# Substitutions in an antibody Fv directed at Methylacidiphilum adenylate kinase

Target, adenylate kinase from Methylacidiphilum: MKAKVKYNSLLLIGAPGSGKGTQGKILGTIPGFFHFSSGELFRSVNAQSPVGKTFLEYSSKGLLVPDEITIQLFCSYMEKVITEGRFRPKLDYLVLDGLPRNVSQWHILSEQVEVLYVYHLHCPDRSILEARLKGRASSDHRVDDTEEVIQKRFEVYEKETKPLLELFPSERLKEIDCTRMPYQVLRQILEPLP

Starting Fv, with VH and VL each numbered sequentially: VH: EVQLVQSGAEVKKPGESLKISCKGSGYDFTESLIGWVRQMPGKGLEWMGIIFIAISFTRYSPSFQGQVTISADKSITTAYLQWSSLKASDTAMYYCARGRSPGRATLDHWGQGTLVTVSS VL: DIVMTQTPLSSPVTLGQPASISCRSSQSLLFKNGVNVLYWLQQRPGQPPRLLIYEASKRASGVPDRFSGSGAGTDFTLKISRVEAEDVGVYYCMQLIEFPPTFGGGTKVEIK

Predicted starting complex, target first:
């Protein structure tokens, strides 16, 4: 029997441009929620640790980091956050944004977190998402994307991330119309919580 | 759009200090690394060093260790290359280049270059 | 340090004809994940370097399909199927398998 308590978690899943990062940031400003963005992996690197050295080796070569290393970095980051008092494992919700990215990462991550709800930020009209990504190109540090790269991002999402939705019981899956105003999306995220 | 904009050309005398800059925009600067590359007049490219922005971790090529300082200021998304005492042999073009997050092409964007002329 | 040797040093080419540039490394560039960590850069006159090819054979975004990379281990080739006037410049190979990264000496492509 494991002695370690899994983190109570809310998983955000959505195609590029769906607004999951926006919702994660909003939730992270609310006491009782902690927003983990996958971008935090770089900030958790200890260059002197074996895991950190492996991460830096792959990154400096421009290569994909193995999923095991990615999750080990997540674990190290969360331990630091807990020690700093920024996340209380038995009291707070962990809002997962960009992790897991695929089924392989989920298999590893599932030993560390308990996903209470999976929020699928769904937009039936891809042209809306494309417009959001193109609009951000002029003002957002996340856009080094041409039309070709945007289409590739949708393809990767459909192939690697969207299948995660099938791994969770239907009662944990919450479909949310991502075309709504941010406050309306937030209301839907909060509604099933006690 | 991703841009790396470097500071303007410099004309200096031997013994003077210099700090040149590389400002990144249009992407998450903290999720990247910045490399510095020297090109001496009429010569090829030489790697000087890198900085992993998020943790301010630097690594220098052996021939540049102790000769320059690489640093960054995350709040203004800017990386720096610095000399405490310039030599005439430091006359060169200096480029910055971006390394991206894992799983993406690296060195895909380069700054326009900063020409440093050190005349005795 | 890994030594990168490019040949030829200069490649004068008639417009519309192919060009081929060789790059050899003093050690294998094959990383444990099966990727050859070899990059090709183009530097047009008066311009900064530009990424053409990454991981030995993958074209960077916006690079025309007349550019192709091949090779493995210690021997690599950049080919331009039909040289255009805008292809004039110096081409560099670069390894990222070991620190410090090192460049080949460059190959000048020019129209004759």
């Amino acid at each position: 029997m494991k002695a370690k308590v899994k983190y109570n978690s809310l998983l955000l899943i959505g195609a590029p441009g769906s607004g999951k990062g926006t919702q994660g940031k909003i939730l992270g400003t609310i006491p009782g929620f902690f927003h983990f963005s996958s971008g935090e992996l770089f900030r958790s690197v200890n260059a002197q640790s074996p895991v950190g050295k492996t991460f830096l080796e792959y990154s400096s070569k421009g290569l994909l980091v193995p999923d095991e290393i990615t999750i080990q970095l997540f674990c190290s980051y969360m331990e630091k956050v807990i020690t700093e008092g920024r996340f209380r494992p038995k009291l707070d919700y962990l809002v997962l944004d960009g992790l897991p990215r695929n089924v392989s990462q989920w298999h590893i991550l599932s030993e560390q977190v308990e996903v209470l709800y999976v929020y699928h930020l769904h937009c039936p009209d891809r042209s809306i998402l494309e417009a959001r990504l193109k609009g951000r190109a002029s003002s957002d540090h996340r856009v080094d994307d041409t039309e070709e790269v945007i289409q590739k991002r949708f393809e990767v999402y459909e192939k690697e991330t969207k299948p995660l939705l099938e791994l969770f019981p239907s009662e944990r899956l919450k479909e949310i119309d991502c075309t709504r105003m941010p406050y309306q999306v937030l209301r839907q995220i909060l509604e099933p919580l006690p | 759009e991703v841009q790396l904009v470097q500071s303007g050309a410099e004309v200096k005398k031997p013994g003077e200090s210099l700090k040149i800059s590389c400002k990144g925009s249009g992407y998450d600067f903290t999720e990247s690394l910045i490399g510095w590359v020297r090109q001496m007049p009429g010569k090829g490219l030489e790697w000087m060093g890198i900085i992993f922005i998020a943790i301010s971790f630097t690594r220098y090529s052996p021939s540049f260790q102790g000769q320059v300082t690489i640093s960054a200021d995350k709040s203004i998304t800017t990386a720096y290359l610095q000399w405490s005492s310039l030599k005439a042999s430091d006359t060169a073009m200096y480029y910055c280049a971006r390394g991206r997050s894992p799983g993406r092409a690296t060195l895909d964007h380069w700054g326009q270059g900063t020409l440093v002329t050190v005349s005795s | 340090d890994i030594v990168m040797t490019q040949t030829p040093l200069s490649s004068p080419v008639t417009l519309g004809q192919p060009a081929s540039i060789s790059c050899r490394s003093s050690q294998s560039l094959l990383f444990k994940n099966g990727v050859n960590v070899l990059y090709w850069l183009q530097q047009r006159p008066g311009q900064p370097p530009r990424l053409l090819i990454y991981e030995a054979s993958k074209r960077a975004s916006g690079v025309p399909d007349r550019f192709s990379g091949s090779g493995a281990g210690t021997d690599f080739t950049l080919k331009i199927s039909r040289v255009e006037a805008e292809d004039v410049g110096v081409y560099y190979c670069m390894q990222l398998i070991e620190f410090p990264p090192t460049f080949g000496g460059g190959t000048k492509v020019e129209i004759k």

All structures and binding effects reported here came from computational prediction, and none was measured in a laboratory.

Mutant 1. We rated VH threonine 30 to alanine, VH serine 101 to asparagine and VL phenylalanine 31 to histidine a large loss for predicted binding. In the starting design, VH Thr30 hydrogen-bonded to target Arg43, VH Ser101 lay against target Phe42, and VL Phe31 contacted target Glu57, Tyr58, Lys61 and Leu63. The mutant could not be placed reliably on the target. Losing a hydroxyl and a broad nonpolar ring may both have contributed.

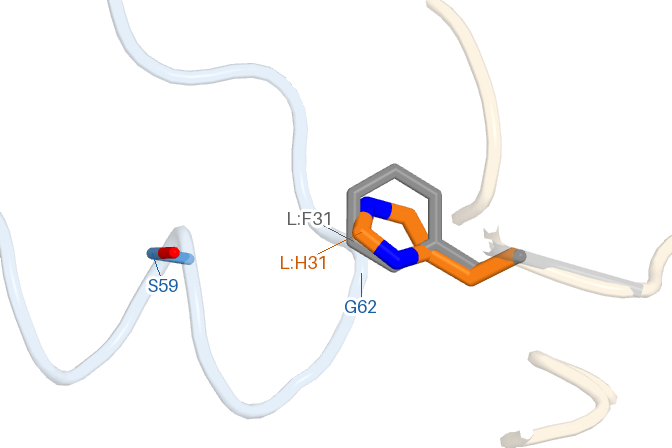
VL phenylalanine 31 to histidine, with the old binder overlaid on the new pose, the old side chain in gray, the new in orange, and target Ser59 and Gly62 in blue. The close-ups each come from a single predicted structure, whose polar contacts are dashed; the text goes by what most predictions agree on, which may be fewer bonds.

Mutant 2. Three changes were made to VH: isoleucine 55 to leucine, arginine 100 to asparagine and arginine 104 to glutamine. The predicted outcome was a steep decline. VH Ile55 had rested on target Val45, while the arginines only grazed target Asp144 and Gly62, respectively. No dependable complex emerged, leaving the cause unresolved.

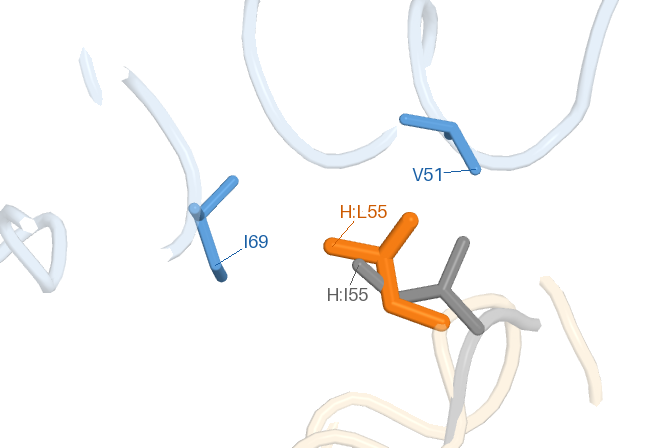
VH isoleucine 55 to leucine with target Val51 and Ile69, the old binder overlaid on the new pose.

Mutant 3. With VH phenylalanine 57 to leucine, predicted affinity was essentially flat. The ring had covered target Ala47 and Leu56, which leucine scarcely reached, and VL Val37 gained contact with target Lys61. The ring therefore appeared dispensable, but the starting design remained the running best.

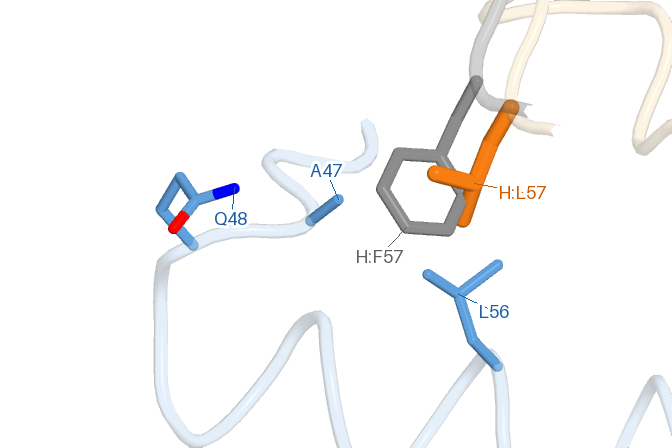
VH phenylalanine 57 to leucine with target Ala47, Gln48 and Leu56.

Mutant 4. The VH substitutions glutamate 31 to valine, phenylalanine 52 to leucine and isoleucine 55 to methionine were together predicted to be affinity-reducing. VH Glu31 had contacted target Phe42, VH Phe52 target Leu56 and Ser60, and VH Ile55 target Val45. The replacements may have fitted this surface less well despite being hydrophobic, but their placement was too uncertain to tell.

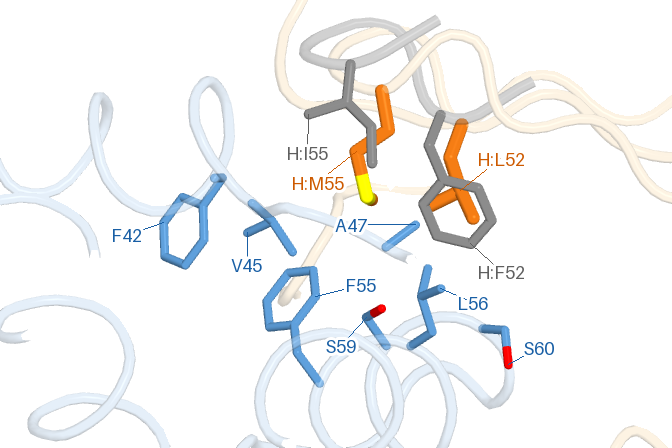
VH isoleucine 55 to methionine and phenylalanine 52 to leucine with target Phe42, Val45, Leu56 and Ser60.

Mutant 5. We rated VH arginine 104 to glycine a gain for predicted binding, and it became the running best. This CDR-H3 position made only marginal contact with target Gly62 before and after, so the contacts did not explain the gain. Removing a positive charge or freeing the loop backbone may have helped.

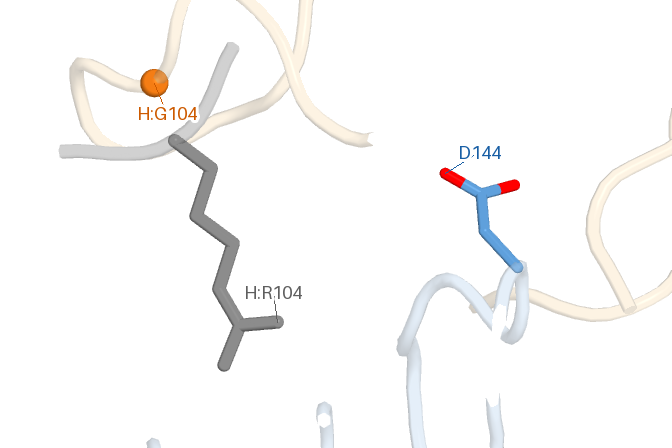
VH arginine 104 to glycine with target Asp144.

Mutant 6. Three changes were made: VH proline 102 to glutamate, VH leucine 107 to phenylalanine and VL isoleucine 97 to glutamate. The predicted outcome was an improvement, and all three were carried forward. VH Glu102 kept proline's contact with target Phe42, adding a salt bridge to target Arg101 and a main-chain hydrogen bond with target Val65. VL Glu97 retained a backbone hydrogen bond to target Lys61 and also paired with its charge. VH Phe107 brushed target Ser60, where leucine had made no stable contact. Elsewhere, the VH Ser101 backbone bonded to target Ser59, and VL Lys32 left target Tyr58. Matching acidic side chains to basic ones plausibly helped, although no substitution was isolated.

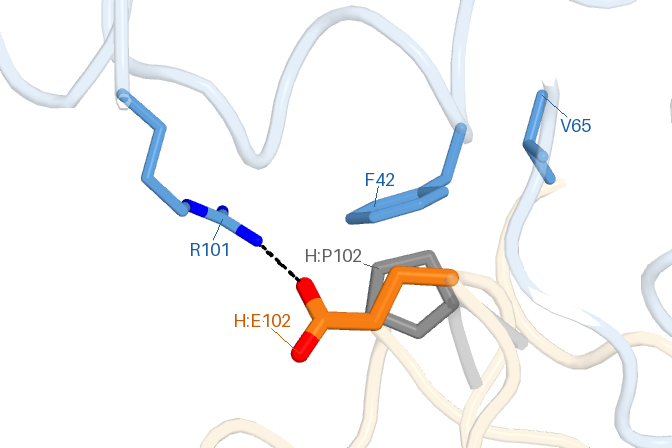
VH proline 102 to glutamate with target Phe42, Val65 and Arg101.

Mutant 7. With VH glutamate 31 to valine, VH glycine 104 to leucine and VL leucine 96 to isoleucine, computed affinity stayed about level, and none was kept. VH Val31 still met target Phe42, and VL Ile96 added a backbone hydrogen bond to target Lys61. VH Leu104 exchanged the main-chain bond that glycine had by then formed with target Gly62 for contact with target Val149. The binder shifted, pairing VH Asp28 with target Arg43 but separating VH Glu102 from target Phe42 and Val65. Gains and losses apparently balanced.

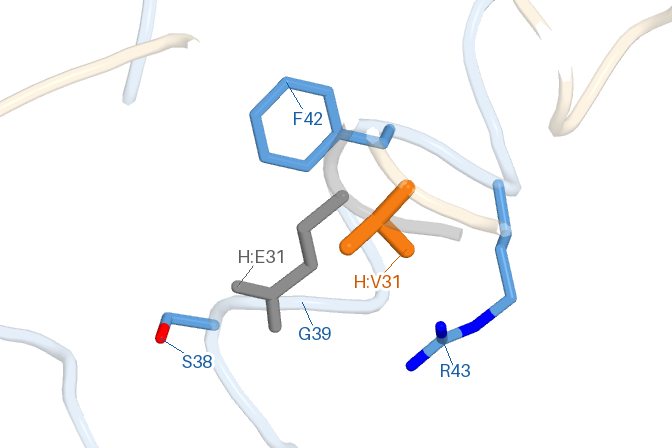
VH glutamate 31 to valine with target Ser38, Gly39, Phe42 and Arg43.

Mutant 8. The set of VH glutamate 31 to phenylalanine, VH glutamate 102 to isoleucine and VL leucine 96 to threonine was predicted to be strongly affinity-reducing. VH Phe31 spread across target Gly39, Phe42 and Arg43, and VL Thr96 bonded to the backbone of target Lys61. VH Ile102, however, kept only target Phe42, losing the links to Val65 and Arg101. CDR-H3 also lost backbone bonds to target Ser59 and Gly62. These polar losses probably outweighed the added packing.

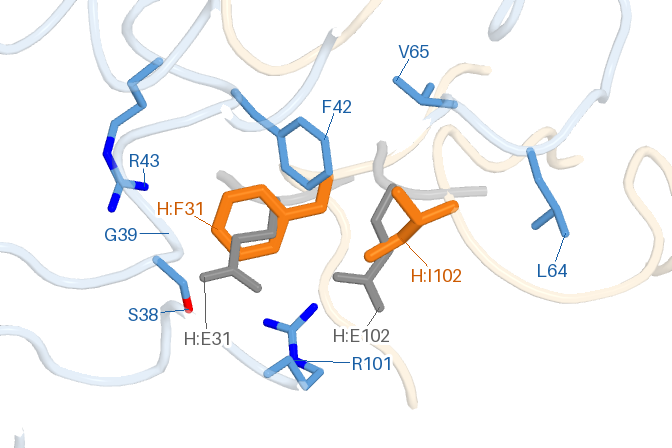
VH glutamate 102 to isoleucine and glutamate 31 to phenylalanine with target Phe42, Arg43, Val65 and Arg101.

Mutant 9. We rated VH phenylalanine 52 to valine, VH glutamate 102 to tryptophan and VL serine 61 to asparagine a large loss for predicted binding. VH Val52 reached target Leu56 but no longer Ser59 or Ser60. VH Trp102 lay against target Leu41, Phe42, Phe55 and Val65 without glutamate's polar bonds, and VL position 61 had no stable partner in either form. The extra hydrophobic surface apparently could not compensate, nor could a new salt bridge from VL Lys32 to target Glu57.

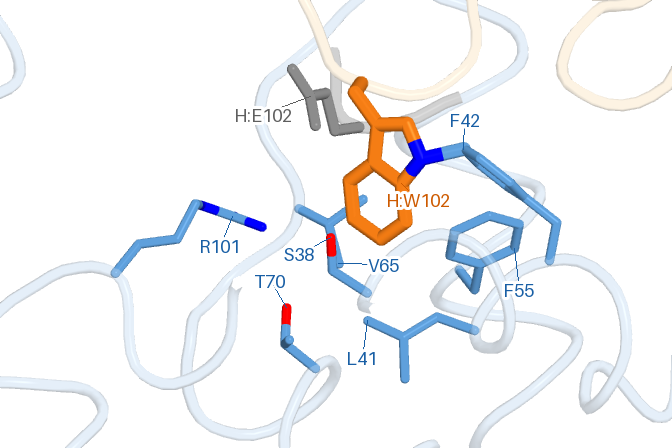
VH glutamate 102 to tryptophan with target Leu41, Phe42, Phe55, Val65 and Arg101.

Mutant 10. Three changes were made: VH glutamate 102 to alanine, VL valine 37 to lysine and VL serine 61 to tyrosine. The predicted outcome was a steep decline, without a reliable binding mode. Alanine could not form the salt bridge to target Arg101. VL Val37 had sat against target Lys61 and Leu63, where a lysine would plausibly meet both a like charge and a nonpolar surface.

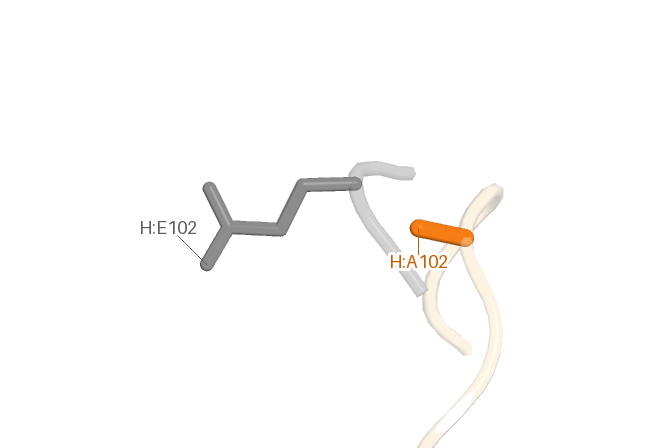
VH glutamate 102 to alanine, the old binder overlaid on the new pose, with no target residue near enough to draw.

Mutant 11. With the VL substitutions asparagine 33 to leucine, valine 37 to lysine and leucine 96 to isoleucine, predicted affinity was sharply down. VL Asn33 had only skimmed target Tyr58 and Leu63, whereas the other two residues pressed on target Lys61. The new contacts could not be assigned. Because VL Ile96 had been tolerated in mutant 7, the recurring VL Lys37 was the likeliest cause, though it was never tested alone.

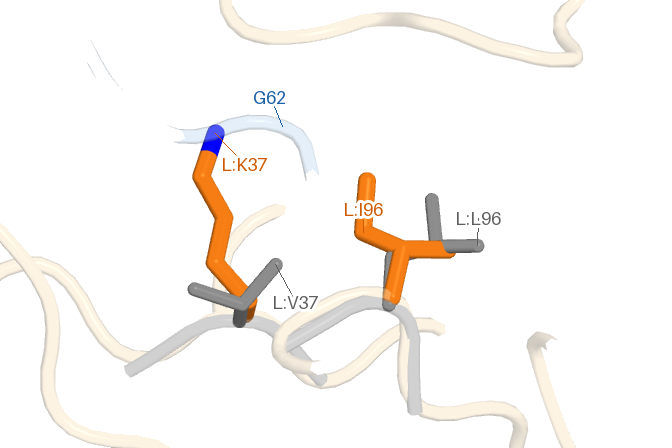
VL valine 37 to lysine and leucine 96 to isoleucine with target Gly62, the old binder overlaid on the new pose.

Mutant 12. VH phenylalanine 52 to isoleucine was predicted to be strongly affinity-reducing. The CDR-H2 ring had spanned Leu56, Ser59 and Ser60 on a target helix, whereas isoleucine reached only Leu56. VH Ser101 also lost its bond to target Ser59, and VH Glu102 its contacts with target Phe42 and Val65. This single substitution suggested that the flat ring both covered the helix and helped seat CDR-H3.

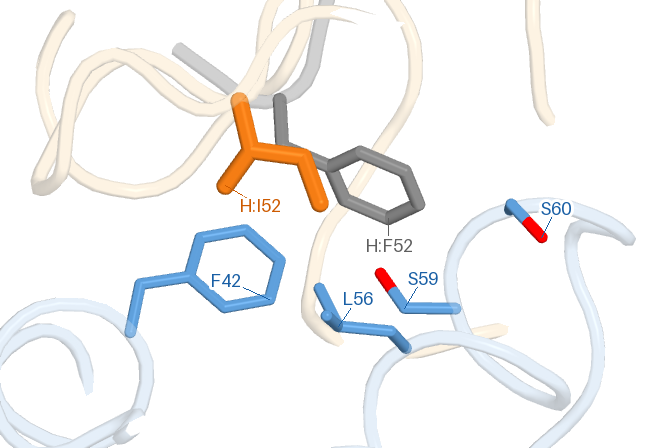
VH phenylalanine 52 to isoleucine with target Phe42, Leu56, Ser59 and Ser60.

Mutant 13. We rated VH glutamate 102 to aspartate, VL phenylalanine 31 to arginine and VL glutamate 55 to arginine a large loss for predicted binding. Both original VL residues had contacted target Leu63, and no trustworthy arrangement was found for the mutant. Two arginines may have suited this leucine and the nearby target Lys61 poorly, while the shorter aspartate may have missed target Arg101.

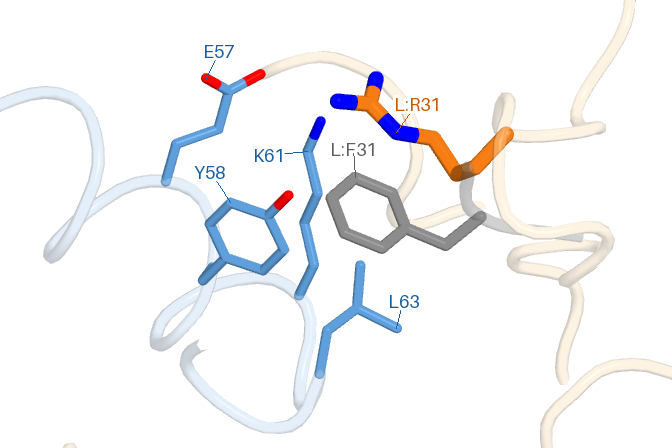
VL phenylalanine 31 to arginine with target Glu57, Tyr58, Lys61 and Leu63.

Mutant 14. Three changes were made: VH glutamate 31 to leucine, VH serine 101 to leucine and VL leucine 96 to glutamine. The predicted outcome was an improvement, giving a new running best. Both new leucines retained contact with target Phe42, with VH Leu31 extending to target Arg43 and VH Leu101 replacing a backbone bond to target Ser59 with packing. VL Gln96 stayed against target Lys61 and added hydrogen bonds to it and to the target Ser60 backbone. Salt bridges formed from VH Asp28 to target Arg43 and from VH Arg98 to target Asp144. Together, these gains apparently outweighed the loss of VH Glu102's bonds to target Val65 and Arg101.

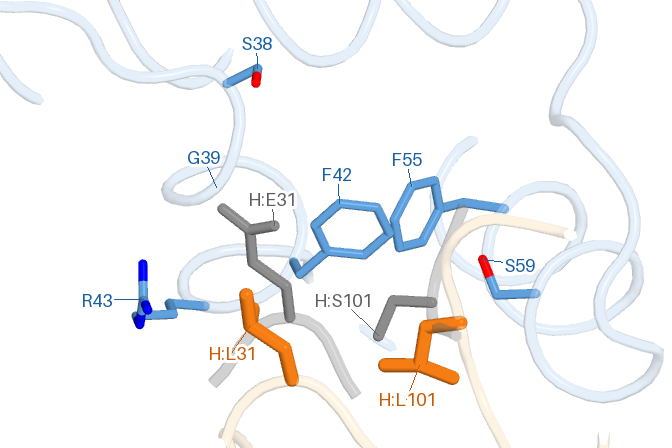
VH serine 101 to leucine and glutamate 31 to leucine with target Phe42, Arg43, Phe55 and Ser59.

Mutant 15. With VH leucine 101 to serine, VL phenylalanine 31 to tyrosine and VL lysine 32 to arginine, computed affinity was sharply down. VL Tyr31 kept the ring's contacts and added a hydrogen bond to target Glu57, while VL Arg32 preserved a salt bridge to that residue but left target Tyr58. VH Ser101 lost contact with target Ser59, and VH Glu102 with target Phe42. Looser packing offered a plausible explanation, although the individual effects were not separated.

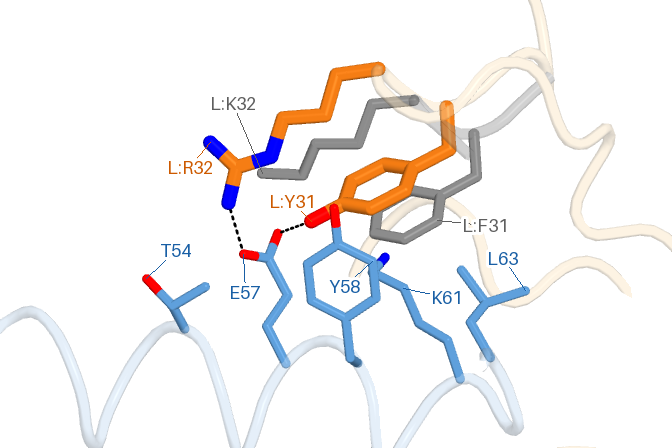
VL phenylalanine 31 to tyrosine and lysine 32 to arginine with target Glu57, Tyr58, Lys61 and Leu63.

Mutant 14, which also carried the substitutions of mutants 5 and 6, was the overall best. Its predicted binding far exceeded that of the starting design, and its interface was modelled with moderate confidence.

Final Fv: VH: EVQLVQSGAEVKKPGESLKISCKGSGYDFTLSLIGWVRQMPGKGLEWMGIIFIAISFTRYSPSFQGQVTISADKSITTAYLQWSSLKASDTAMYYCARGRLEGGATFDHWGQGTLVTVSS VL: DIVMTQTPLSSPVTLGQPASISCRSSQSLLFKNGVNVLYWLQQRPGQPPRLLIYEASKRASGVPDRFSGSGAGTDFTLKISRVEAEDVGVYYCMQQEEFPPTFGGGTKVEIK

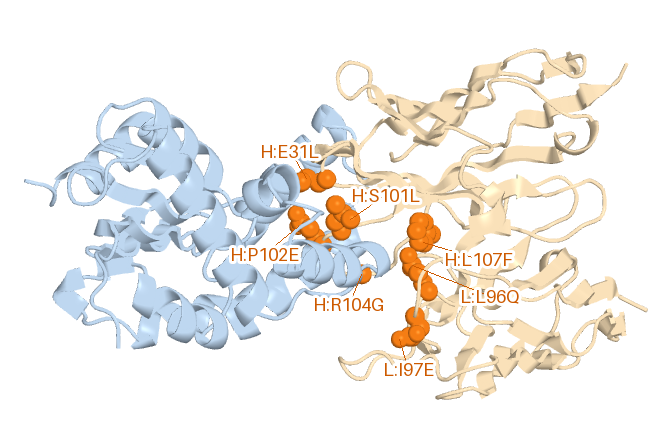
The whole final complex, with the target in pale blue, the binder in pale orange and side chains differing from the start as orange spheres.

Overall, the predictions favored a binder that covered target Phe42 and Arg43 and the stretch from Leu56 to Leu63. The clearest preference was for phenylalanine at VH 52, whereas VH 57 tolerated leucine. Glycine was preferred to arginine at VH 104. On evidence from combined substitutions, the predictions also favored leucines at VH 31 and 101 and glutamate at VH 102 around target Phe42, although that glutamate's salt bridge was not essential. Around target Lys61 and Leu63, they favored phenylalanine at VL 31, a small nonpolar residue at VL 37, hydrogen-bonding glutamine at VL 96 and glutamate at VL 97. They disfavored aliphatic residues at VH 52 and, less conclusively, replacement of VH Glu102 or new positive charges at VL 31, 37 and 55.